The target is an HpaD domain protein from Collimonas, in a sequence that may represent just one domain of the full protein. Its site combines a helical stretch with neighbouring strands and loops, and offers hydrophobic side chains mixed with polar and charged ones.

Target sequence: MNKLSHSSSAGTSLDSSIKKQTVTEEQKNFLIQIAVLLGIPASRYTELIAPKAFSGPSGFDCRLHLLDAQCSVFPEVALPLSANELMGPEVGQLLEIQRKLLTEFGWYLGVSAEGLLQLSSIAWIDEVDEIVKTLDLMNAVGAMAVQQLLDSAKPNP

Starting design, a minibinder of 67 residues: MNYERILEFLKRKEKEGSSEEFENFYLFFLAILDVRNLIKKENADQLIELGLRYIFGDDEEVKEILS

All structures and effects on binding described here come from computational prediction, not from laboratory measurement. The binder lays its second helix against target L95, Q98, R99, L102, Y108 and I122, while its third helix covers the surface from target L86 to L95 and the strand around V111. Each mutant is built from, and compared with, the best design so far, called the baseline.

The first mutant is F25W/I55L. Binder F25, in helix 2, and I55, in helix 3, both rest on target L95. The modelled interface deteriorates sharply, and no reliable pose emerges. A larger ring and a differently branched chain may crowd this shared contact, although the effects of the two edits cannot be separated.

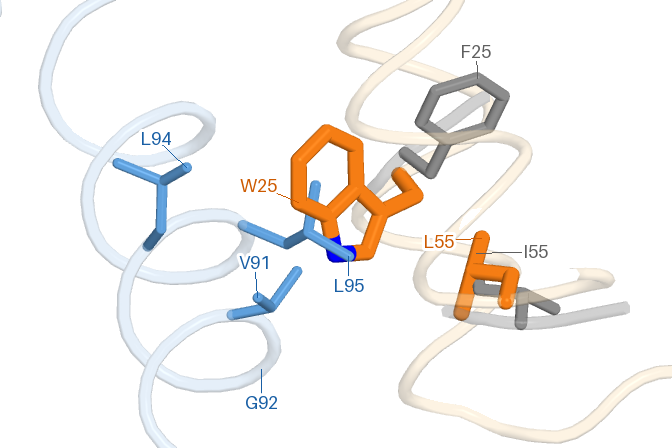
F25W/I55L laid onto the baseline pose near target V91, G92, L94 and L95, with old side chains gray, new ones orange and target residues blue. Each close-up shows one of several predicted models, with close polar atoms joined by dashes; the text follows the consensus of the predictions, so the two can differ.

F28Q replaces a helix 2 ring that lies against target Q98 and L102. This mutant is far inferior by the score and cannot be placed with confidence. Glutamine is polar and flexible, and presumably cannot supply the broad nonpolar face that phenylalanine offers to the leucine and to the carbon chain of Q98.

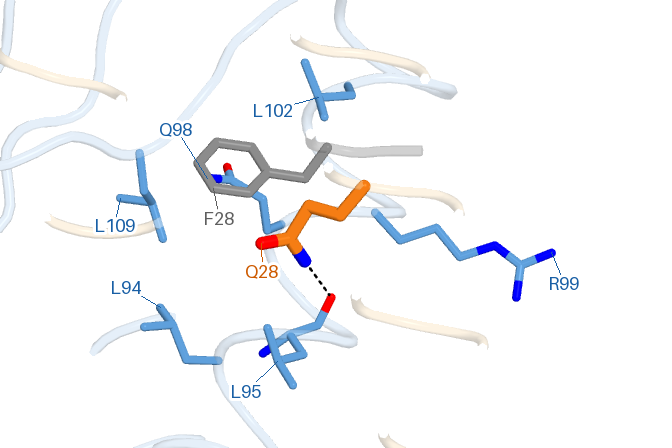
F28Q among target L94, L95, Q98, R99, L102 and L109.

In helix 3, L50F/Y54T alters the leucine touching target L86 and V91 and the tyrosine covering target G88, V91, G92 and L95. The modelled interface deteriorates greatly, leaving the binder's position uncertain. Enlarging one side chain while shrinking its neighbour a turn away probably spoils the fit along this face.

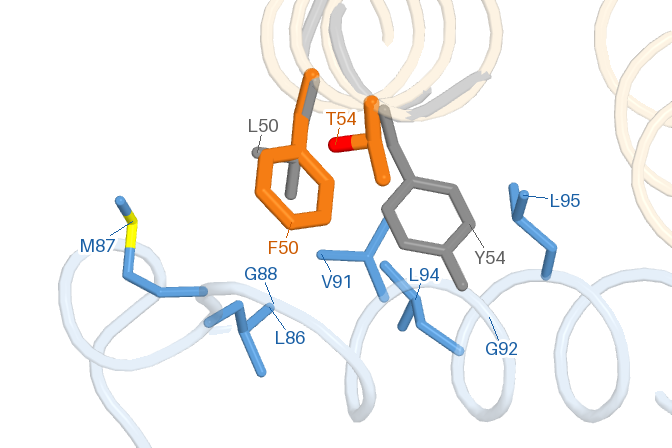
L50F/Y54T superimposed on the baseline pose, with target L86, G88, V91, G92 and L95.

Y54I changes only the tyrosine that spans target G88, V91, G92 and L95. By the score it is much inferior, with no dependable pose. Glycines leave a shallow, open patch on a helix, and a flat ring is likely to cover it better than a short, branched side chain.

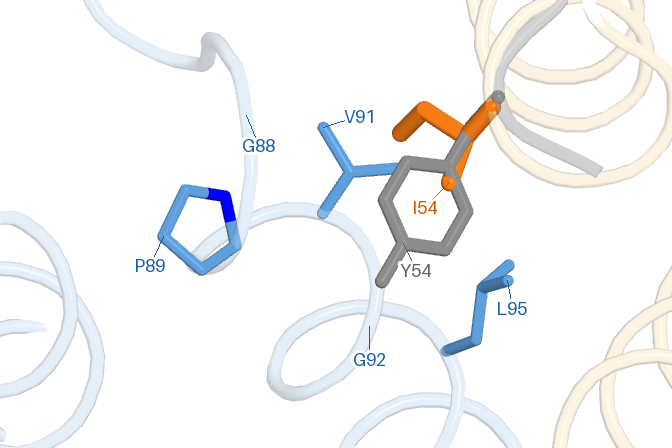
Y54I beside target G88, P89, V91, G92 and L95.

Y54M puts a long, flexible side chain in place of the same ring over the target's glycines. The modelled interface deteriorates severely. Methionine still reaches target V91 and L95 but loses G88 and G92, which suggests that hydrophobicity alone cannot substitute for the ring's shape.

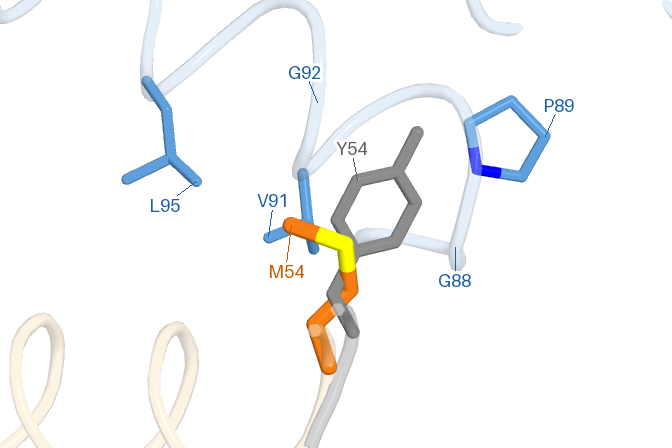
Y54M facing target G88, V91, G92 and L95.

Y54T now appears alone, replacing that tyrosine with a small polar residue. It is inferior by the score. Threonine touches only target V91, and binder I55 loses its contact with target L95. Loss of the ring is again the likely cause, but the contacts do not explain why threonine costs less than isoleucine or methionine.

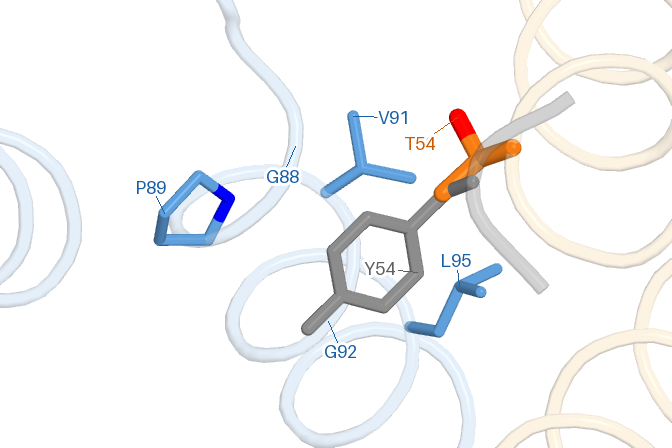
Y54T next to target G88, V91, G92 and L95.

F28V/L47Y changes the ring on target Q98 and L102 together with a helix 3 leucine nestled among target L94, L109, G110, V111 and L117. The modelled interface deteriorates by a wide margin. V28 keeps only Q98, and Y47 lies on target L95 and Q98 instead of in the leucine's pocket. Binder N43 gains a hydrogen bond to target Q118, apparently too little to offset the packing lost at both positions.

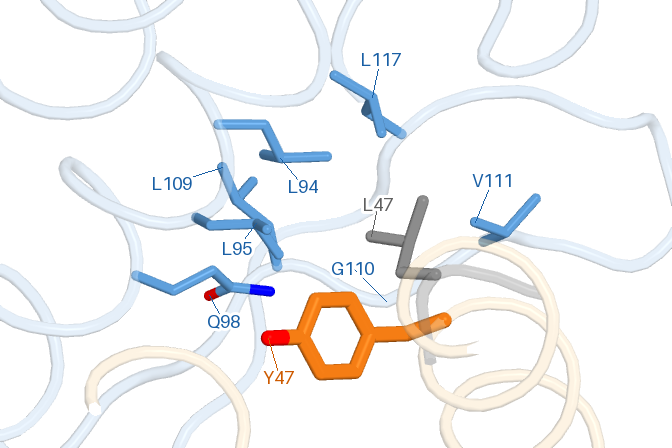
L47Y with target L94, L95, Q98, L109, G110, V111 and L117.

L27Q edits a helix 2 leucine that leans on target R99. The mutant is inferior by the score, although glutamine still contacts R99. Arginine has a nonpolar stalk beneath its charged tip, and leucine may pair with that stalk better than an amide does.

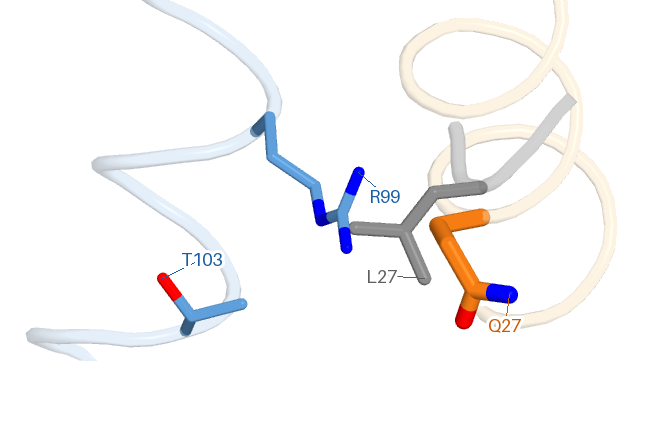
L27Q near target R99 and T103.

In F28E/L47A, the binder exchanges its ring on target Q98 and L102 for an acid, and trims the leucine in the pocket between target L94 and V111. The result is far inferior by the score, and the model settles on no trustworthy pose. A charge against L102 or a largely empty pocket could each account for this.

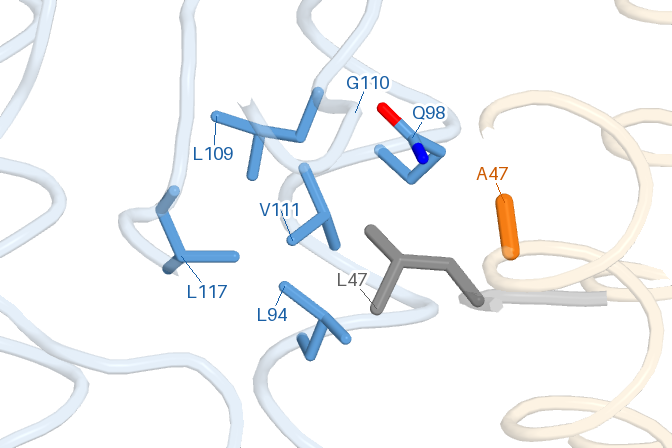
L47A laid onto the baseline pose, with target L94, L109, G110, V111 and L117.

N24W/Y54V involves both contacting helices. Binder N24 touches target L95 and R99 and hydrogen-bonds to the latter, while Y54 covers the glycine patch. The modelled interface deteriorates heavily, with no credible placement. Tryptophan lacks the amide oxygen that can accept a bond from arginine, and valine lacks the ring, so either edit may be responsible.

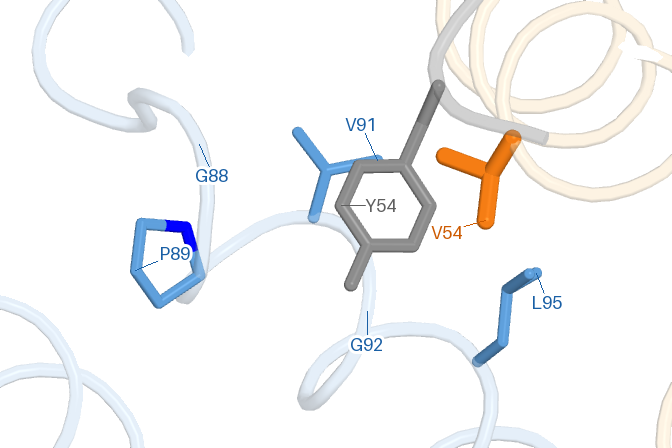
Y54V alongside target G88, V91, G92 and L95.

L47K brings a positive charge to the position enclosed by target L94, L109, G110, V111 and L117. It proves much inferior by the score and yields no reliable complex. Burying lysine among nonpolar groups would strip away its water without providing a counter-charge, so this pocket probably needs a hydrophobic occupant.

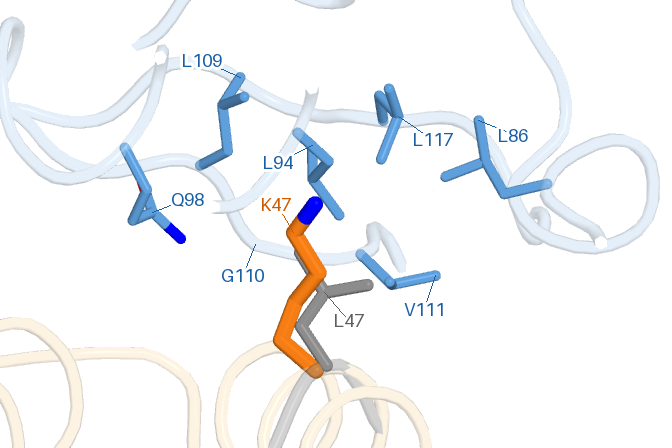
L47K placed on the baseline pose among target L94, L109, G110, V111 and L117.

I32M alters a helix 2 residue in contact with target Y108. The modelled interface improves, and this mutant becomes the baseline. Methionine retains the Y108 contact, while binder V35 loses its contact with target I122. A flexible, sulfur-containing chain may settle against the aromatic ring more comfortably than isoleucine, though the contacts alone do not explain the gain.

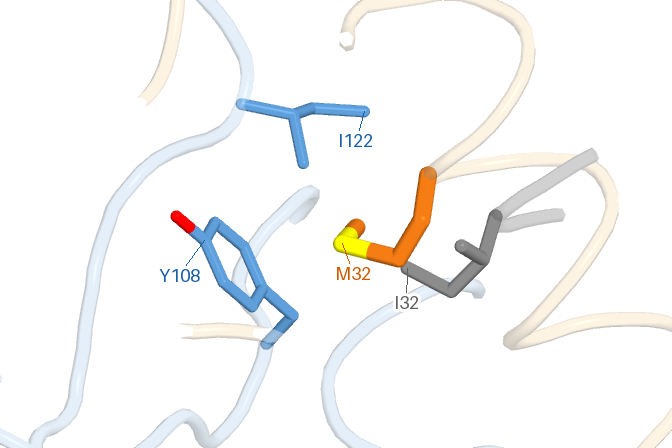
I32M with target Y108 and I122.

On this baseline, L27F enlarges a leucine that now touches both target R99 and L102. The mutant is comparable by the score, so the edit is not retained. The ring keeps both contacts and extends to target T103, but binder I55 slips from target L95. The position seems to accommodate a larger nonpolar group, with gain and loss perhaps cancelling.

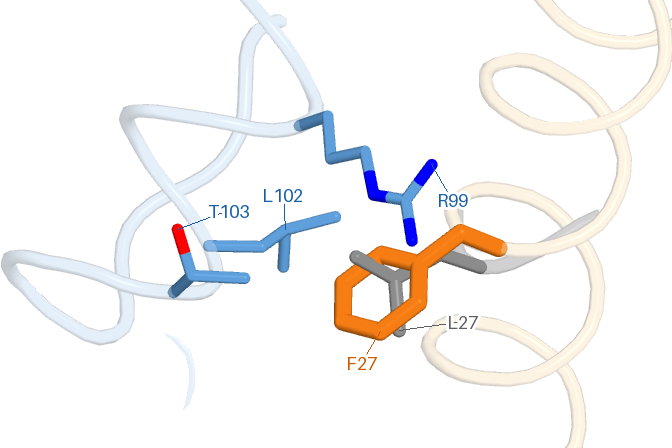
L27F against target R99, L102 and T103.

K41L changes a residue in the loop between binder helices 2 and 3 that has no consistent contact with the target. The modelled interface is essentially unchanged, and the baseline stays. Leucine finds no lasting partner either, so its added hydrophobicity probably has nothing to act on in this pose.

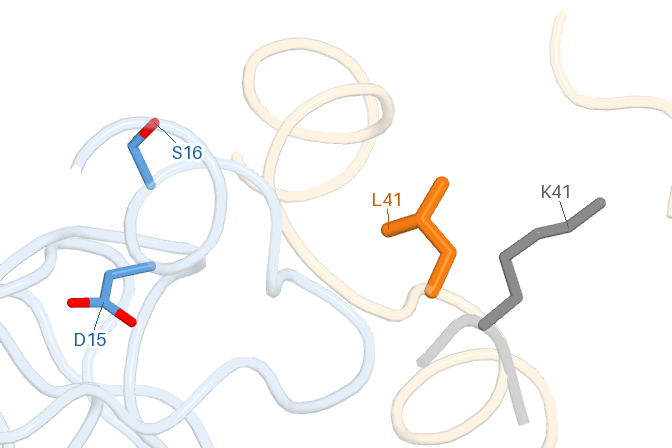
K41L with target D15 and S16.

L27K/N43L combines an edit to the leucine on target R99 and L102 with one to a loop residue whose backbone hydrogen-bonds to that of target V111. By the score the pair is far inferior, and its pose is unresolved. Lysine would place like charge beside R99, while leucine may disfavour the loop shape that presents the backbone bond. Neither effect is isolated here.

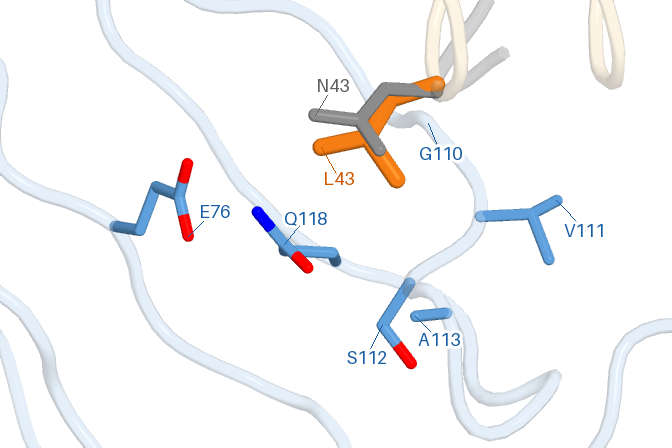
N43L near target E76, G110, V111, S112 and Q118.

F28I/Y54F replaces the ring on target Q98 and L102 and removes the hydroxyl from the ring over the target's glycines. The modelled interface deteriorates markedly. F54 keeps the tyrosine's contacts, but the pose shifts, and I28 meets target L95, Q98 and R99 rather than L102. Binder L27, A31 and L50 lose target R99, L102 and L86, respectively. This points towards F28I, although a role for the hydroxyl cannot be excluded.

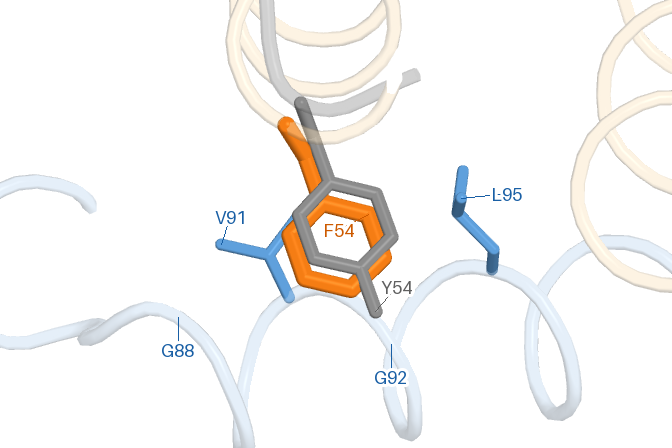
Y54F over target G88, V91, G92 and L95.

L27F/I39S pairs the larger side chain at target R99 and L102 with a small polar replacement for I39, which sits late in helix 2 against target Y108. This mutant is superior by the score and becomes the baseline. F27 again reaches target T103, whereas S39 makes no stable contact. The pose shifts, so that binder V35 regains target I122, K41 meets target F74, and N43 hydrogen-bonds to target Y108. Since L27F alone was neutral, I39S appears to matter, perhaps by making room near Y108, but it may depend on F27.

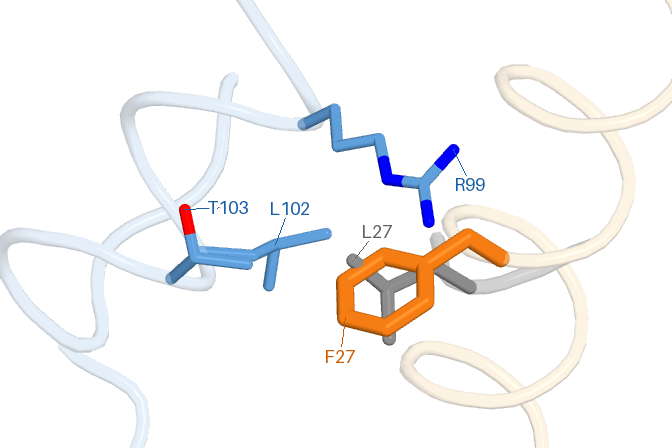
L27F beside target R99, L102 and T103.

E21I/I55T edits two residues at the margin of the interface: E21, in helix 2, grazes target G92 and L95, and I55 only brushes L95. The modelled interface deteriorates, and neither edit is kept. I21 has no persistent contact, and T55 remains marginal. Farther away, binder K40 takes over target F74 from K41, while the contact of V35 with target I122 and the bond from N43 to target Y108 disappear. The cost may therefore be indirect, through a small change in seating.

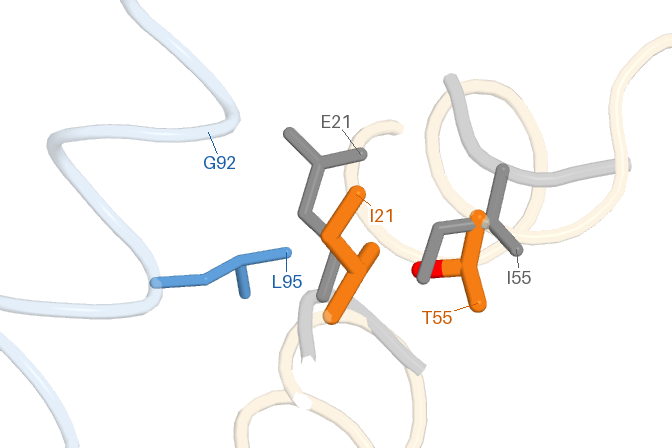
E21I/I55T near target G92 and L95.

The best design overall is thus L27F/I32M/I39S. It is far superior to the starting design by the score, and its interface is predicted with confidence.

Final sequence: MNYERILEFLKRKEKEGSSEEFENFYFFFLAMLDVRNLSKKENADQLIELGLRYIFGDDEEVKEILS

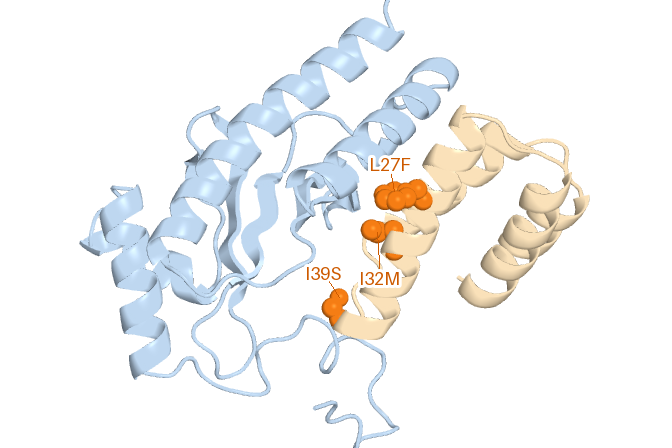
The whole final complex, with the target pale blue, the binder pale orange and the side chains that differ from the start as orange spheres.

For this target, the predictions favor a well-fitted hydrophobic core built on three binder positions. Position 47 suits a leucine in the pocket formed by target L94, L109, G110, V111 and L117. Position 28 suits a phenylalanine across target Q98 and L102, and position 54 a flat aromatic ring, here tyrosine, over target G88, V91 and G92. Binder F25 on target L95 and L50 on target L86 and V91 extend this core, although they were only edited in pairs.

Around the core, the predictions favor leucine or phenylalanine at position 27 beside target R99, methionine at 32 against target Y108, and, at least alongside F27, a small serine at 39. Polar contacts complete the modelled interface. Binder N24 hydrogen-bonds to target R99 and Q46 to target N84, while N43 bonds to target Y108, Q118 and S120 and pairs its backbone with V111. The changes to avoid are charge in the pocket at 47, polar side chains at 27 or 28, and nonaromatic residues at 54. Even residues at the margin deserve care, since editing them can disturb modelled contacts elsewhere on the site.